Target, a putative PIN-family toxin component of a toxin-antitoxin system from Candidatus Paceibacterota: MKKPLVVIDTNIFISGLIIPRGHPYKVIRLWQDARFDVVISEQLLAEIDDVLQRKKIAARYHLTADSIKKITELLLQQGKMTSPSSGKLTVRDPKDQFILDTAFSSSADFLVTGDEDLLVLANGFSLKKLQIVTPKKFIDHISTV

Starting binder, a 63-residue minibinder: MDFTPEEQKIYEEAEKLFDKLKKEGKSNSEIMSELAKFVKKKAKPKSANVLALRIMMALFQRQ

A model of the two together, with the target as the first chain:
Amino acid sequence: MKKPLVVIDTNIFISGLIIPRGHPYKVIRLWQDARFDVVISEQLLAEIDDVLQRKKIAARYHLTADSIKKITELLLQQGKMTSPSSGKLTVRDPKDQFILDTAFSSSADFLVTGDEDLLVLANGFSLKKLQIVTPKKFIDHISTV
Amino acid sequence: MDFTPEEQKIYEEAEKLFDKLKKEGKSNSEIMSELAKFVKKKAKPKSANVLALRIMMALFQRQ
Repeated sequence: MKKPLVVIDTNIFISGLIIPRGHPYKVIRLWQDARFDVVISEQLLAEIDDVLQRKKIAARYHLTADSIKKITELLLQQGKMTSPSSGKLTVRDPKDQFILDTAFSSSADFLVTGDEDLLVLANGFSLKKLQIVTPKKFIDHISTV
Repeated sequence: MDFTPEEQKIYEEAEKLFDKLKKEGKSNSEIMSELAKFVKKKAKPKSANVLALRIMMALFQRQ
């Protein structure tokens, strides 16, 4: 299989960067090793910015607005930027809509998430080529190919 | 400590740069910019930004 295109849920992405163990961390390692490409969008970057600004995280890593901007600039340089698309799949929970829209508009192969509301869609919907998986299942898949 | 031996060497050199720039009174944003440039020169191009992010988070956590 050619290099997969992947959307990573924000909480998985941040956890993998800051906690040097566990499945989210292994996903970041596989990205560093160029085993897959990551989709970036303005809304994903804004969500990452919001999470990094949270008091507990910003204090722990001594982050300021300017340093967070540097982090998001590096992510933008590394990822595959996507544009808004038409023909979006509609879901019942608006908070999950933007991540799903990103995955479809980019024609991603995988959406990596721990969110149960997203994971249940994998069982009940025709998602074309998109697979919605946990970090563990994604790691297992990439390790076999 | 989840760096490969090659990554560990880069991390240790980056740590020296981090300490130097802190002593010079550089802002955290300036330090991150310099660390990113340093890692980009040392690491494989396709890995450089992810490795730089991992090194930055590790160094800033230790303050």

The site is mostly helical. It combines the target's nonpolar Leu17, Ile18, Ile71, Leu74 and Leu75, aromatic Tyr25, Trp31 and Tyr61, and polar Arg29, Gln32 and Gln78. The binder meets it with its third helix, helped by the other helices and loops.

All structures and binding changes here are computed predictions, not observations. Each mutant is made from, and compared with, the best design so far, called the template. Mutations always refer to the binder.

Problem. Gln61, in the binder's third helix, rests against target Arg60 and Tyr61. Is a colleague right to expect Gln61Lys to bind more poorly than the template?

Solution. No, predicted binding is comparable, and the template stays. Lysine keeps the Tyr61 contact and loses Arg60, which suggests that the latter contributes little.

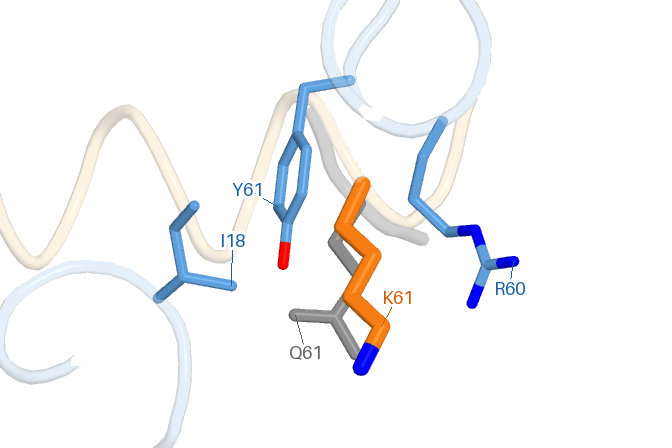
Gln61Lys near target Ile18, Arg60 and Tyr61, with the old side chain gray, the new one orange and target residues blue. Here and below, any dashes link polar atoms that lie close in one sampled model; the text follows the consensus of the predictions, so the two can differ.

Problem. Like Gln61, binder Phe60 lies against target Tyr61, and its backbone hydrogen-bonds to target His62. Does Phe60Lys/Gln61Thr outperform the template in the model?

Solution. No, it underperforms badly and is dropped. The mutant cannot be placed reliably on the target, so its contacts are unknown. Losing the aromatic ring may matter, but the two mutations cannot be separated.

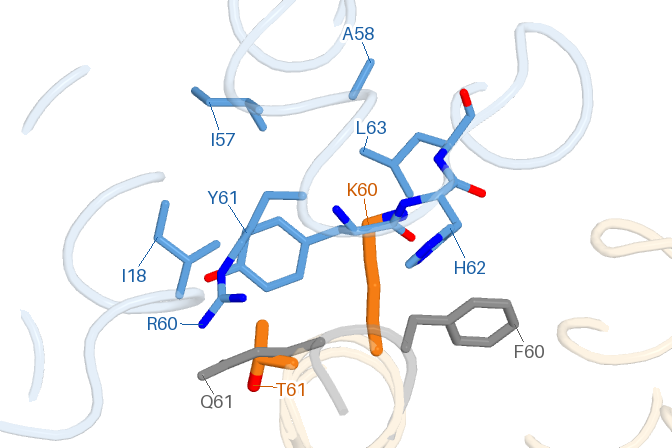
Phe60Lys/Gln61Thr laid onto the template's pose, near target Arg60, Tyr61 and His62.

Problem. Binder loop residue Lys46 touches target Ala34 and hydrogen-bonds through its backbone to Gln78. Val50, in the third helix, sits against target Trp31, Gln32 and Gln78. Rate Lys46Gln/Val50Ile for predicted binding: helps, hurts or neutral?

Solution. It helps, and becomes the template. Both positions keep their partners, so the contacts offer no clear explanation. The larger isoleucine may fill the space beside Trp31 better, though the glutamine could also contribute.

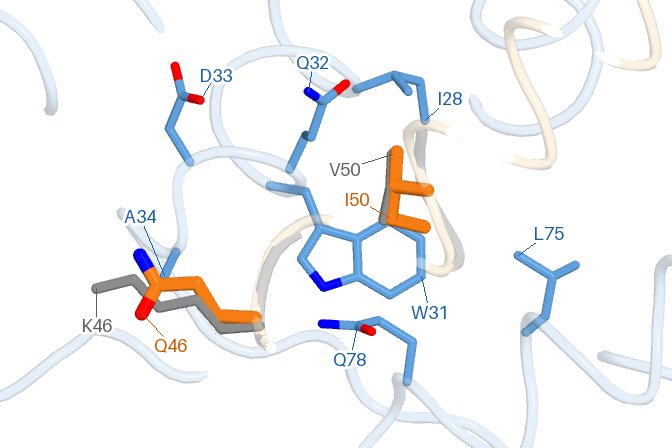
Lys46Gln/Val50Ile with target Trp31, Gln32, Ala34 and Gln78.

Problem. Met57, in the binder's third helix, now touches only target Tyr61. Can you tell whether Met57Phe improves or worsens predicted binding?

Solution. Neither; it looks neutral and is set aside. The ring adds contacts with target Leu17, Ile18, Leu52 and Ile71, while binder Lys40 and Asn49 lose some hydrogen bonds and Asn49 gains others. More contacts need not mean a better design.

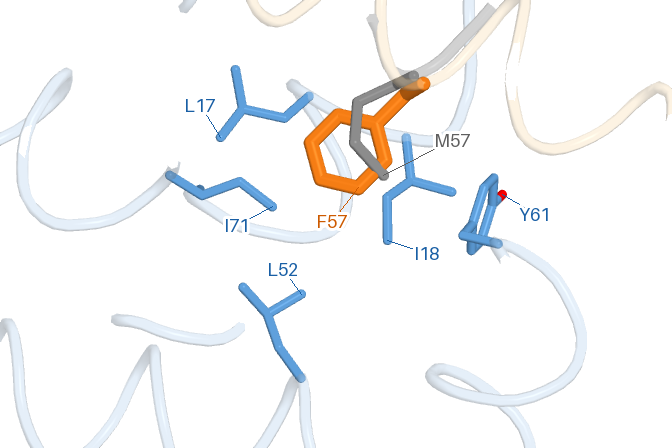
Met57Phe among target Leu17, Ile18, Leu52, Tyr61 and Ile71.

Problem. Ala36, in the binder's second helix, touches target Leu74, and Gln61 touches Tyr61. Arg54, in the third helix, hydrogen-bonds to target Tyr25 and Gln32 but lies against the similarly positive Arg29. If Ala36Ile/Arg54Phe/Gln61Ala were made, would predicted binding suffer?

Solution. No, it improves, and all three mutations enter the template. Ile36 additionally reaches target Lys70, Ala61 keeps Tyr61, and Phe54 nestles against Leu17, Tyr25, Ile28 and Arg29. Binder Asp2 gains a salt bridge to Arg29. Trading charge repulsion for nonpolar packing plausibly helps, although no single mutation can take the credit.

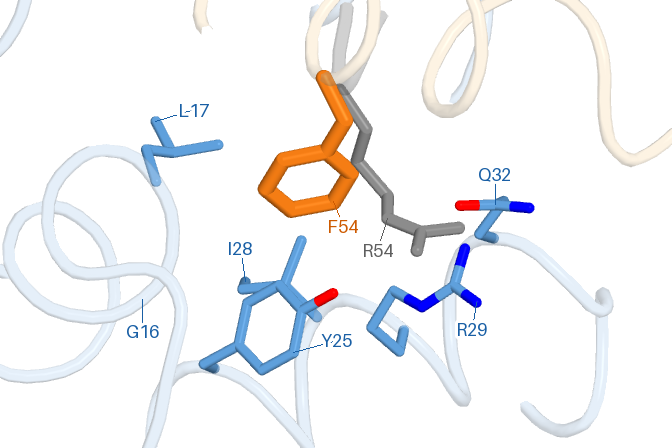
Arg54Phe near target Leu17, Tyr25, Ile28, Arg29 and Gln32.

Problem. Binder Phe54 has the contacts just described, and Phe60 still meets target Tyr61 and His62. Could you advise whether Phe54Arg/Phe60Met weakens or strengthens the modelled grip?

Solution. It weakens it, so both phenylalanines stay. Arg54 regains its hydrogen bonds, but again crowds the charge of target Arg29 and gives up Leu17 and Ile28. Met60 only grazes the target. Either change could be responsible.

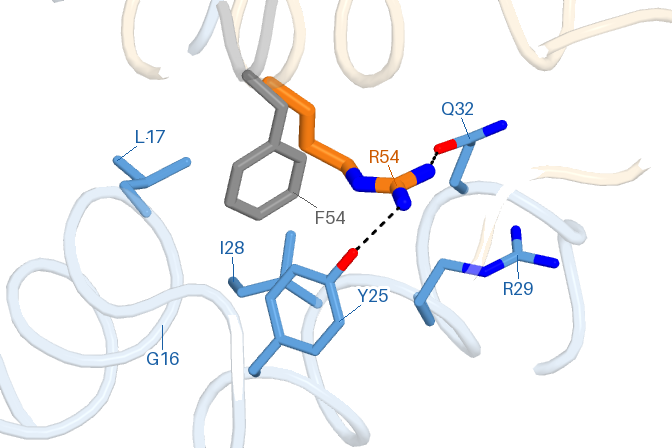
Phe54Arg near target Leu17, Tyr25, Ile28, Arg29 and Gln32.

Problem. Binder loop residue Ser47 hydrogen-bonds to the backbone of target Gln32. A colleague expects Ser47Gly to bind more poorly than the template. Do you agree?

Solution. Predicted binding is in fact similar, and the template is unchanged. Glycine only brushes target Gln32 and Gln78, so the serine's hydrogen bond appears dispensable.

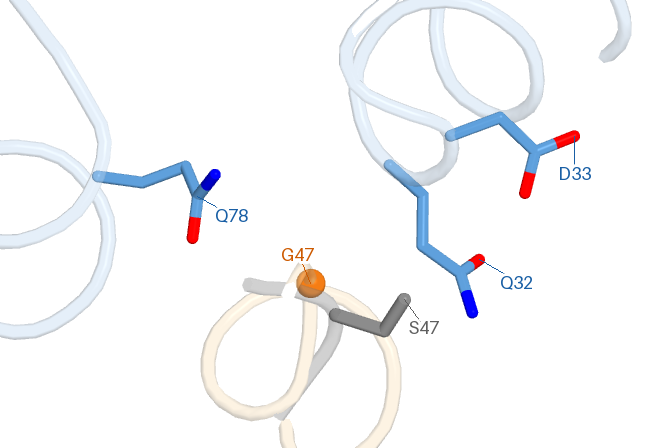
Ser47Gly beside target Gln32, Asp33 and Gln78.

Problem. Met32, in the binder's second helix, leans on target Ser67. Is Met32Ile predicted to outperform the template?

Solution. No, they perform alike, and methionine stays. Isoleucine also reaches target Lys70, but binder Ser33 loses its hydrogen bond to that lysine, perhaps cancelling any gain.

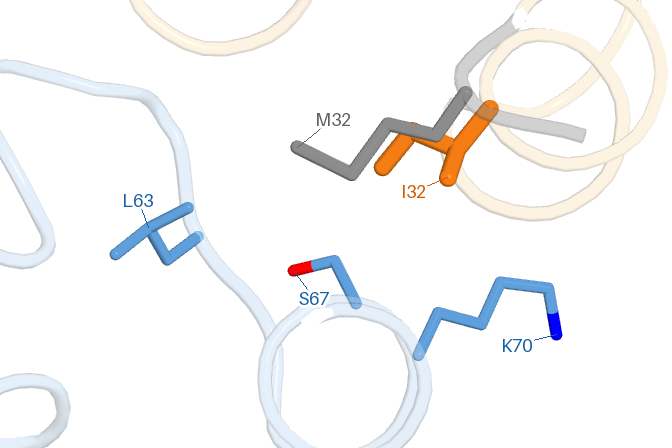
Met32Ile beside target Leu63, Ser67 and Lys70.

Problem. Binder Gln46 contacts target Ala34 and Gln78, while Ile50 sits against Trp31, Gln32 and Gln78. How would you rate Gln46Phe/Ile50Ser for predicted binding: helpful, harmful or neutral?

Solution. Very harmful, and it is discarded. Phe46 keeps the same partners, and Ser50 makes hydrogen bonds to target Gln32 and Gln78. Lost nonpolar bulk at 50 is a likely cause, though binder Asp2 also loses its salt bridge and this mutant cannot apportion the blame.

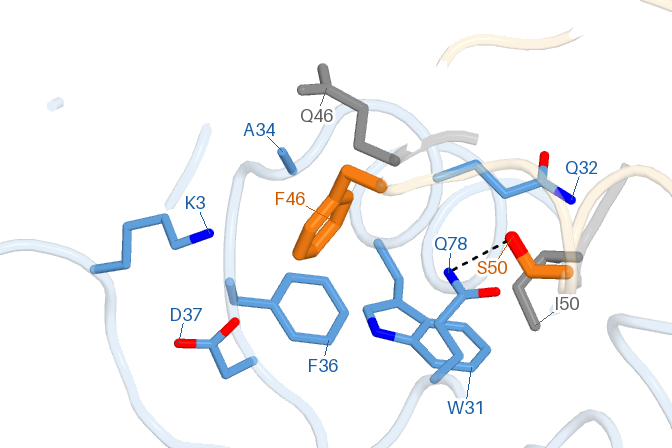
Gln46Phe/Ile50Ser with target Trp31, Gln32, Ala34 and Gln78.

Problem. Binder Met57 still touches only target Tyr61, but the template now carries Ile36, Phe54 and Ala61. Does Met57Phe improve or worsen predicted binding here?

Solution. It improves it and joins the template. The ring again reaches target Leu17, Ile18, Leu52, Tyr61 and Ile71, so its own contacts do not explain the different result. Phe54, a helical turn away and also on Leu17, may help it form a continuous nonpolar surface. A mutation's value can depend on its background.

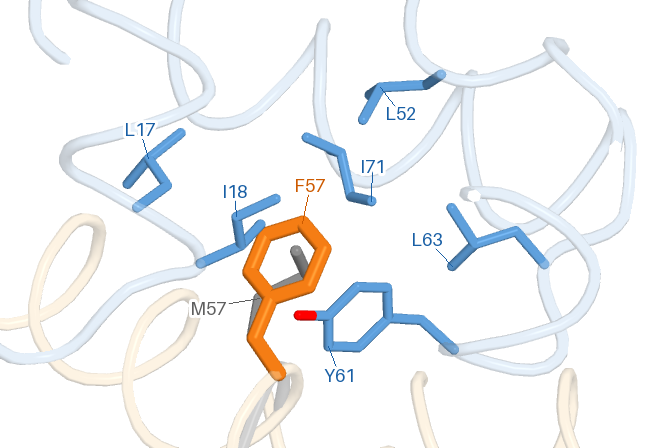
Met57Phe among target Leu17, Ile18, Leu52, Tyr61, Leu63 and Ile71.

Problem. Glu12, in the binder's first helix, has no lasting contact with the target. Would predicted binding suffer with Glu12Asp?

Solution. No, it holds steady, and glutamate stays. Aspartate keeps the charge and likewise sits away from the interface.

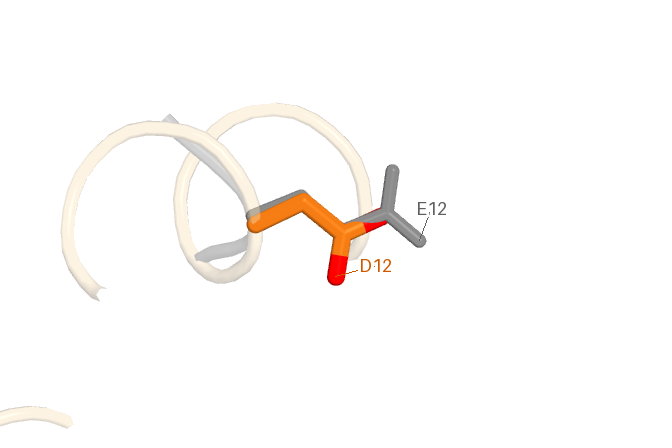
Glu12Asp, with no target residue close enough to draw.

Problem. Binder Phe3, in the opening loop, just grazes target Arg29, while Phe57 occupies the nonpolar patch around Leu17 and Ile18. Please advise: does Phe3Tyr/Phe57Trp weaken or strengthen the modelled grip?

Solution. It weakens it and is not kept. Tyr3 remains marginal. Trp57 reaches target Leu63 and hydrogen-bonds to the Leu17 backbone, but both it and binder Leu53 stop packing against Leu17. Tryptophan may be too bulky, although it is not tested alone.

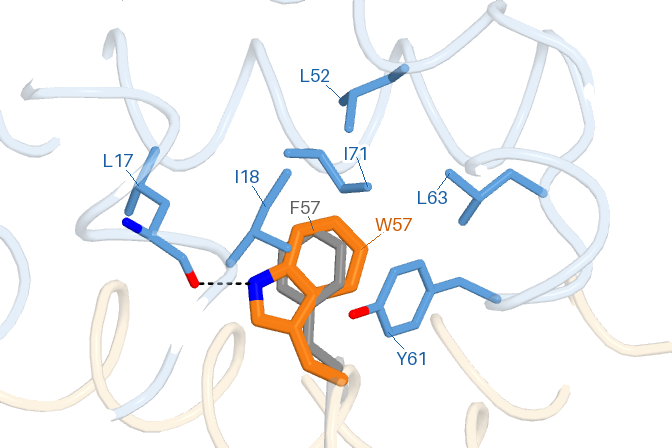
Phe57Trp among target Leu17, Ile18, Leu52, Tyr61, Leu63 and Ile71.

Problem. Glu7, in the binder's first helix, forms a salt bridge with target Arg29 and a hydrogen bond with Gln32. Is it true, as a colleague thinks, that Glu7Ser is predicted to bind more poorly?

Solution. Yes, so glutamate stays. Serine holds neither partner, probably because it is too short and lacks the complementary charge.

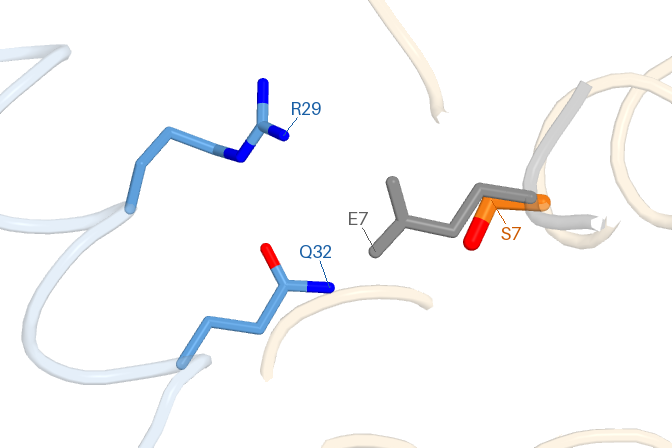
Glu7Ser opposite target Arg29 and Gln32.

Problem. Binder Ile50 still lies against target Trp31, Gln32 and Gln78. Does Ile50Ser on its own outperform the template in the model?

Solution. No, it falls far short and is dropped. Serine again hydrogen-bonds to Gln32 and Gln78, yet this mutation alone is enough for a large loss. Polar bonds apparently cannot replace a branched nonpolar side chain beside Trp31.

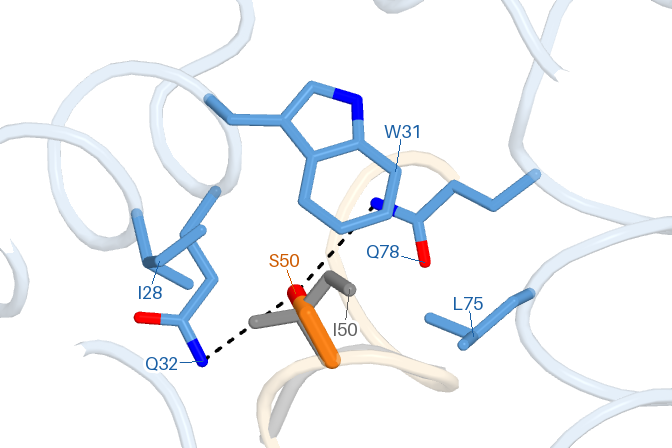
Ile50Ser with target Ile28, Trp31, Gln32, Leu75 and Gln78.

Problem. Leu53, in the binder's third helix, fits among target Leu17, Ile71, Leu74 and Leu75. Rate the predicted effect of Leu53Phe: helps, hurts or neutral?

Solution. It hurts greatly, and leucine stays. Phenylalanine touches the same residues, so the contacts do not reveal why. Its large, rigid ring may overfill a space that suits leucine.

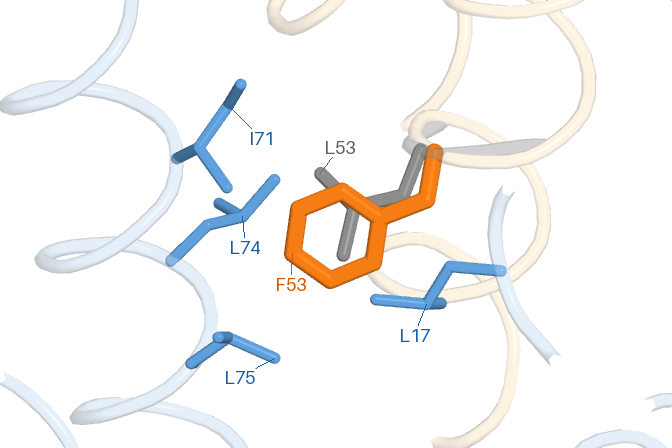
Leu53Phe among target Leu17, Ile71, Leu74 and Leu75.

Problem. Asp2, in the binder's opening loop, hydrogen-bonds to target Tyr25 and forms a salt bridge with Arg29. Binder Phe60 and Ala61 touch target Tyr61, and the Ala61 backbone bonds to Arg60. Can you tell whether Asp2His/Phe60Ile/Ala61Ile improves or worsens predicted binding?

Solution. It worsens it sharply and is discarded. His2 holds Tyr25 and Arg29 only through backbone bonds. Ile61 lies against Arg60 and Tyr61, but Ile60 hardly reaches the target, and binder Phe57 loses Tyr61. Both ends of the interface seem to loosen, and no one mutation can be blamed.

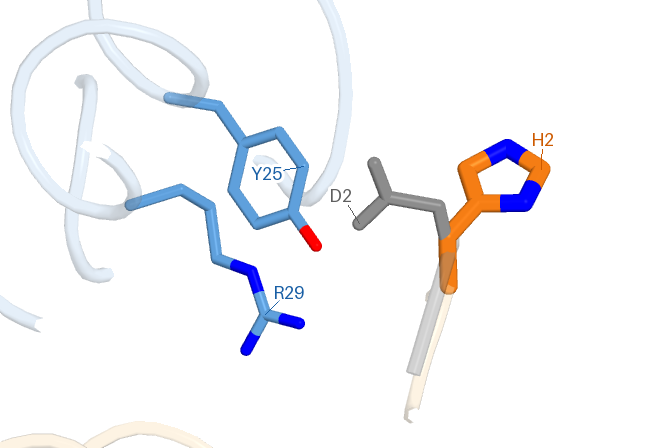
Asp2His beside target Tyr25 and Arg29.

Problem. Binder Asp2 still engages target Tyr25 and Arg29, and the Gln46 backbone bonds to target Gln78. If Asp2Val/Gln46Arg were made, would predicted binding suffer?

Solution. Yes, severely, and the template stands. Arg46 keeps its backbone bond and touches target Ala34, whereas Val2 retains only backbone bonds. The missing salt bridge is the likelier cause, but the arginine cannot be excluded.

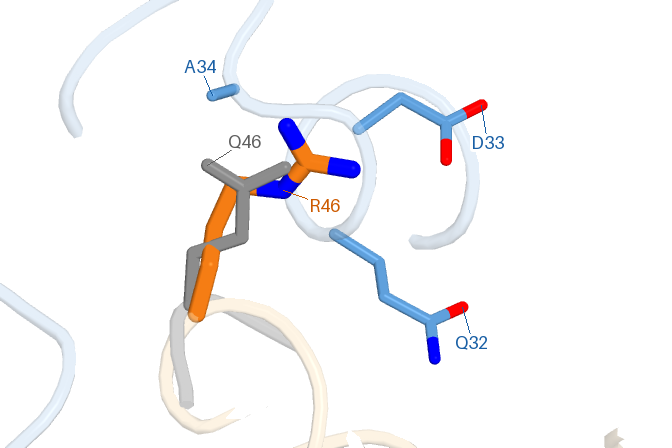
Gln46Arg near target Gln32, Asp33 and Ala34.

The best design overall carries Ala36Ile/Lys46Gln/Val50Ile/Arg54Phe/Met57Phe/Gln61Ala. It is predicted to bind far better than the starting binder, and its interface is modelled with confidence.

Final binder: MDFTPEEQKIYEEAEKLFDKLKKEGKSNSEIMSELIKFVKKKAKPQSANILALFIMFALFARQ

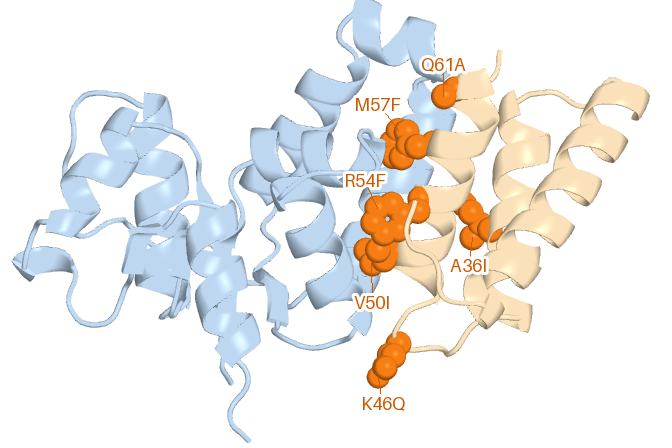
The final complex, with the target pale blue, the binder pale orange and side chains that differ from the start as orange spheres.

For this target, the predictions favor a well-fitted nonpolar face on the binder's third helix: isoleucine at 50 beside target Trp31, leucine at 53 among Ile71, Leu74 and Leu75, and phenylalanines at 54 and 57 around Leu17. Phe54 is supported only in combination, and Phe57 helps only in the later template. The predictions also favor acidic side chains facing target Arg29, clearly for Glu7 and probably for Asp2. Phe60 against target Tyr61 looks worth keeping, though it is never changed alone. Binder positions 12, 32, 47 and 61 tolerate the single mutations tried.

The modelled results argue against serine at 50 and phenylalanine at 53, and more tentatively against tryptophan at 57 or a positive charge at 54. They reward fit and complementary charge more consistently than extra hydrogen bonds or sheer size.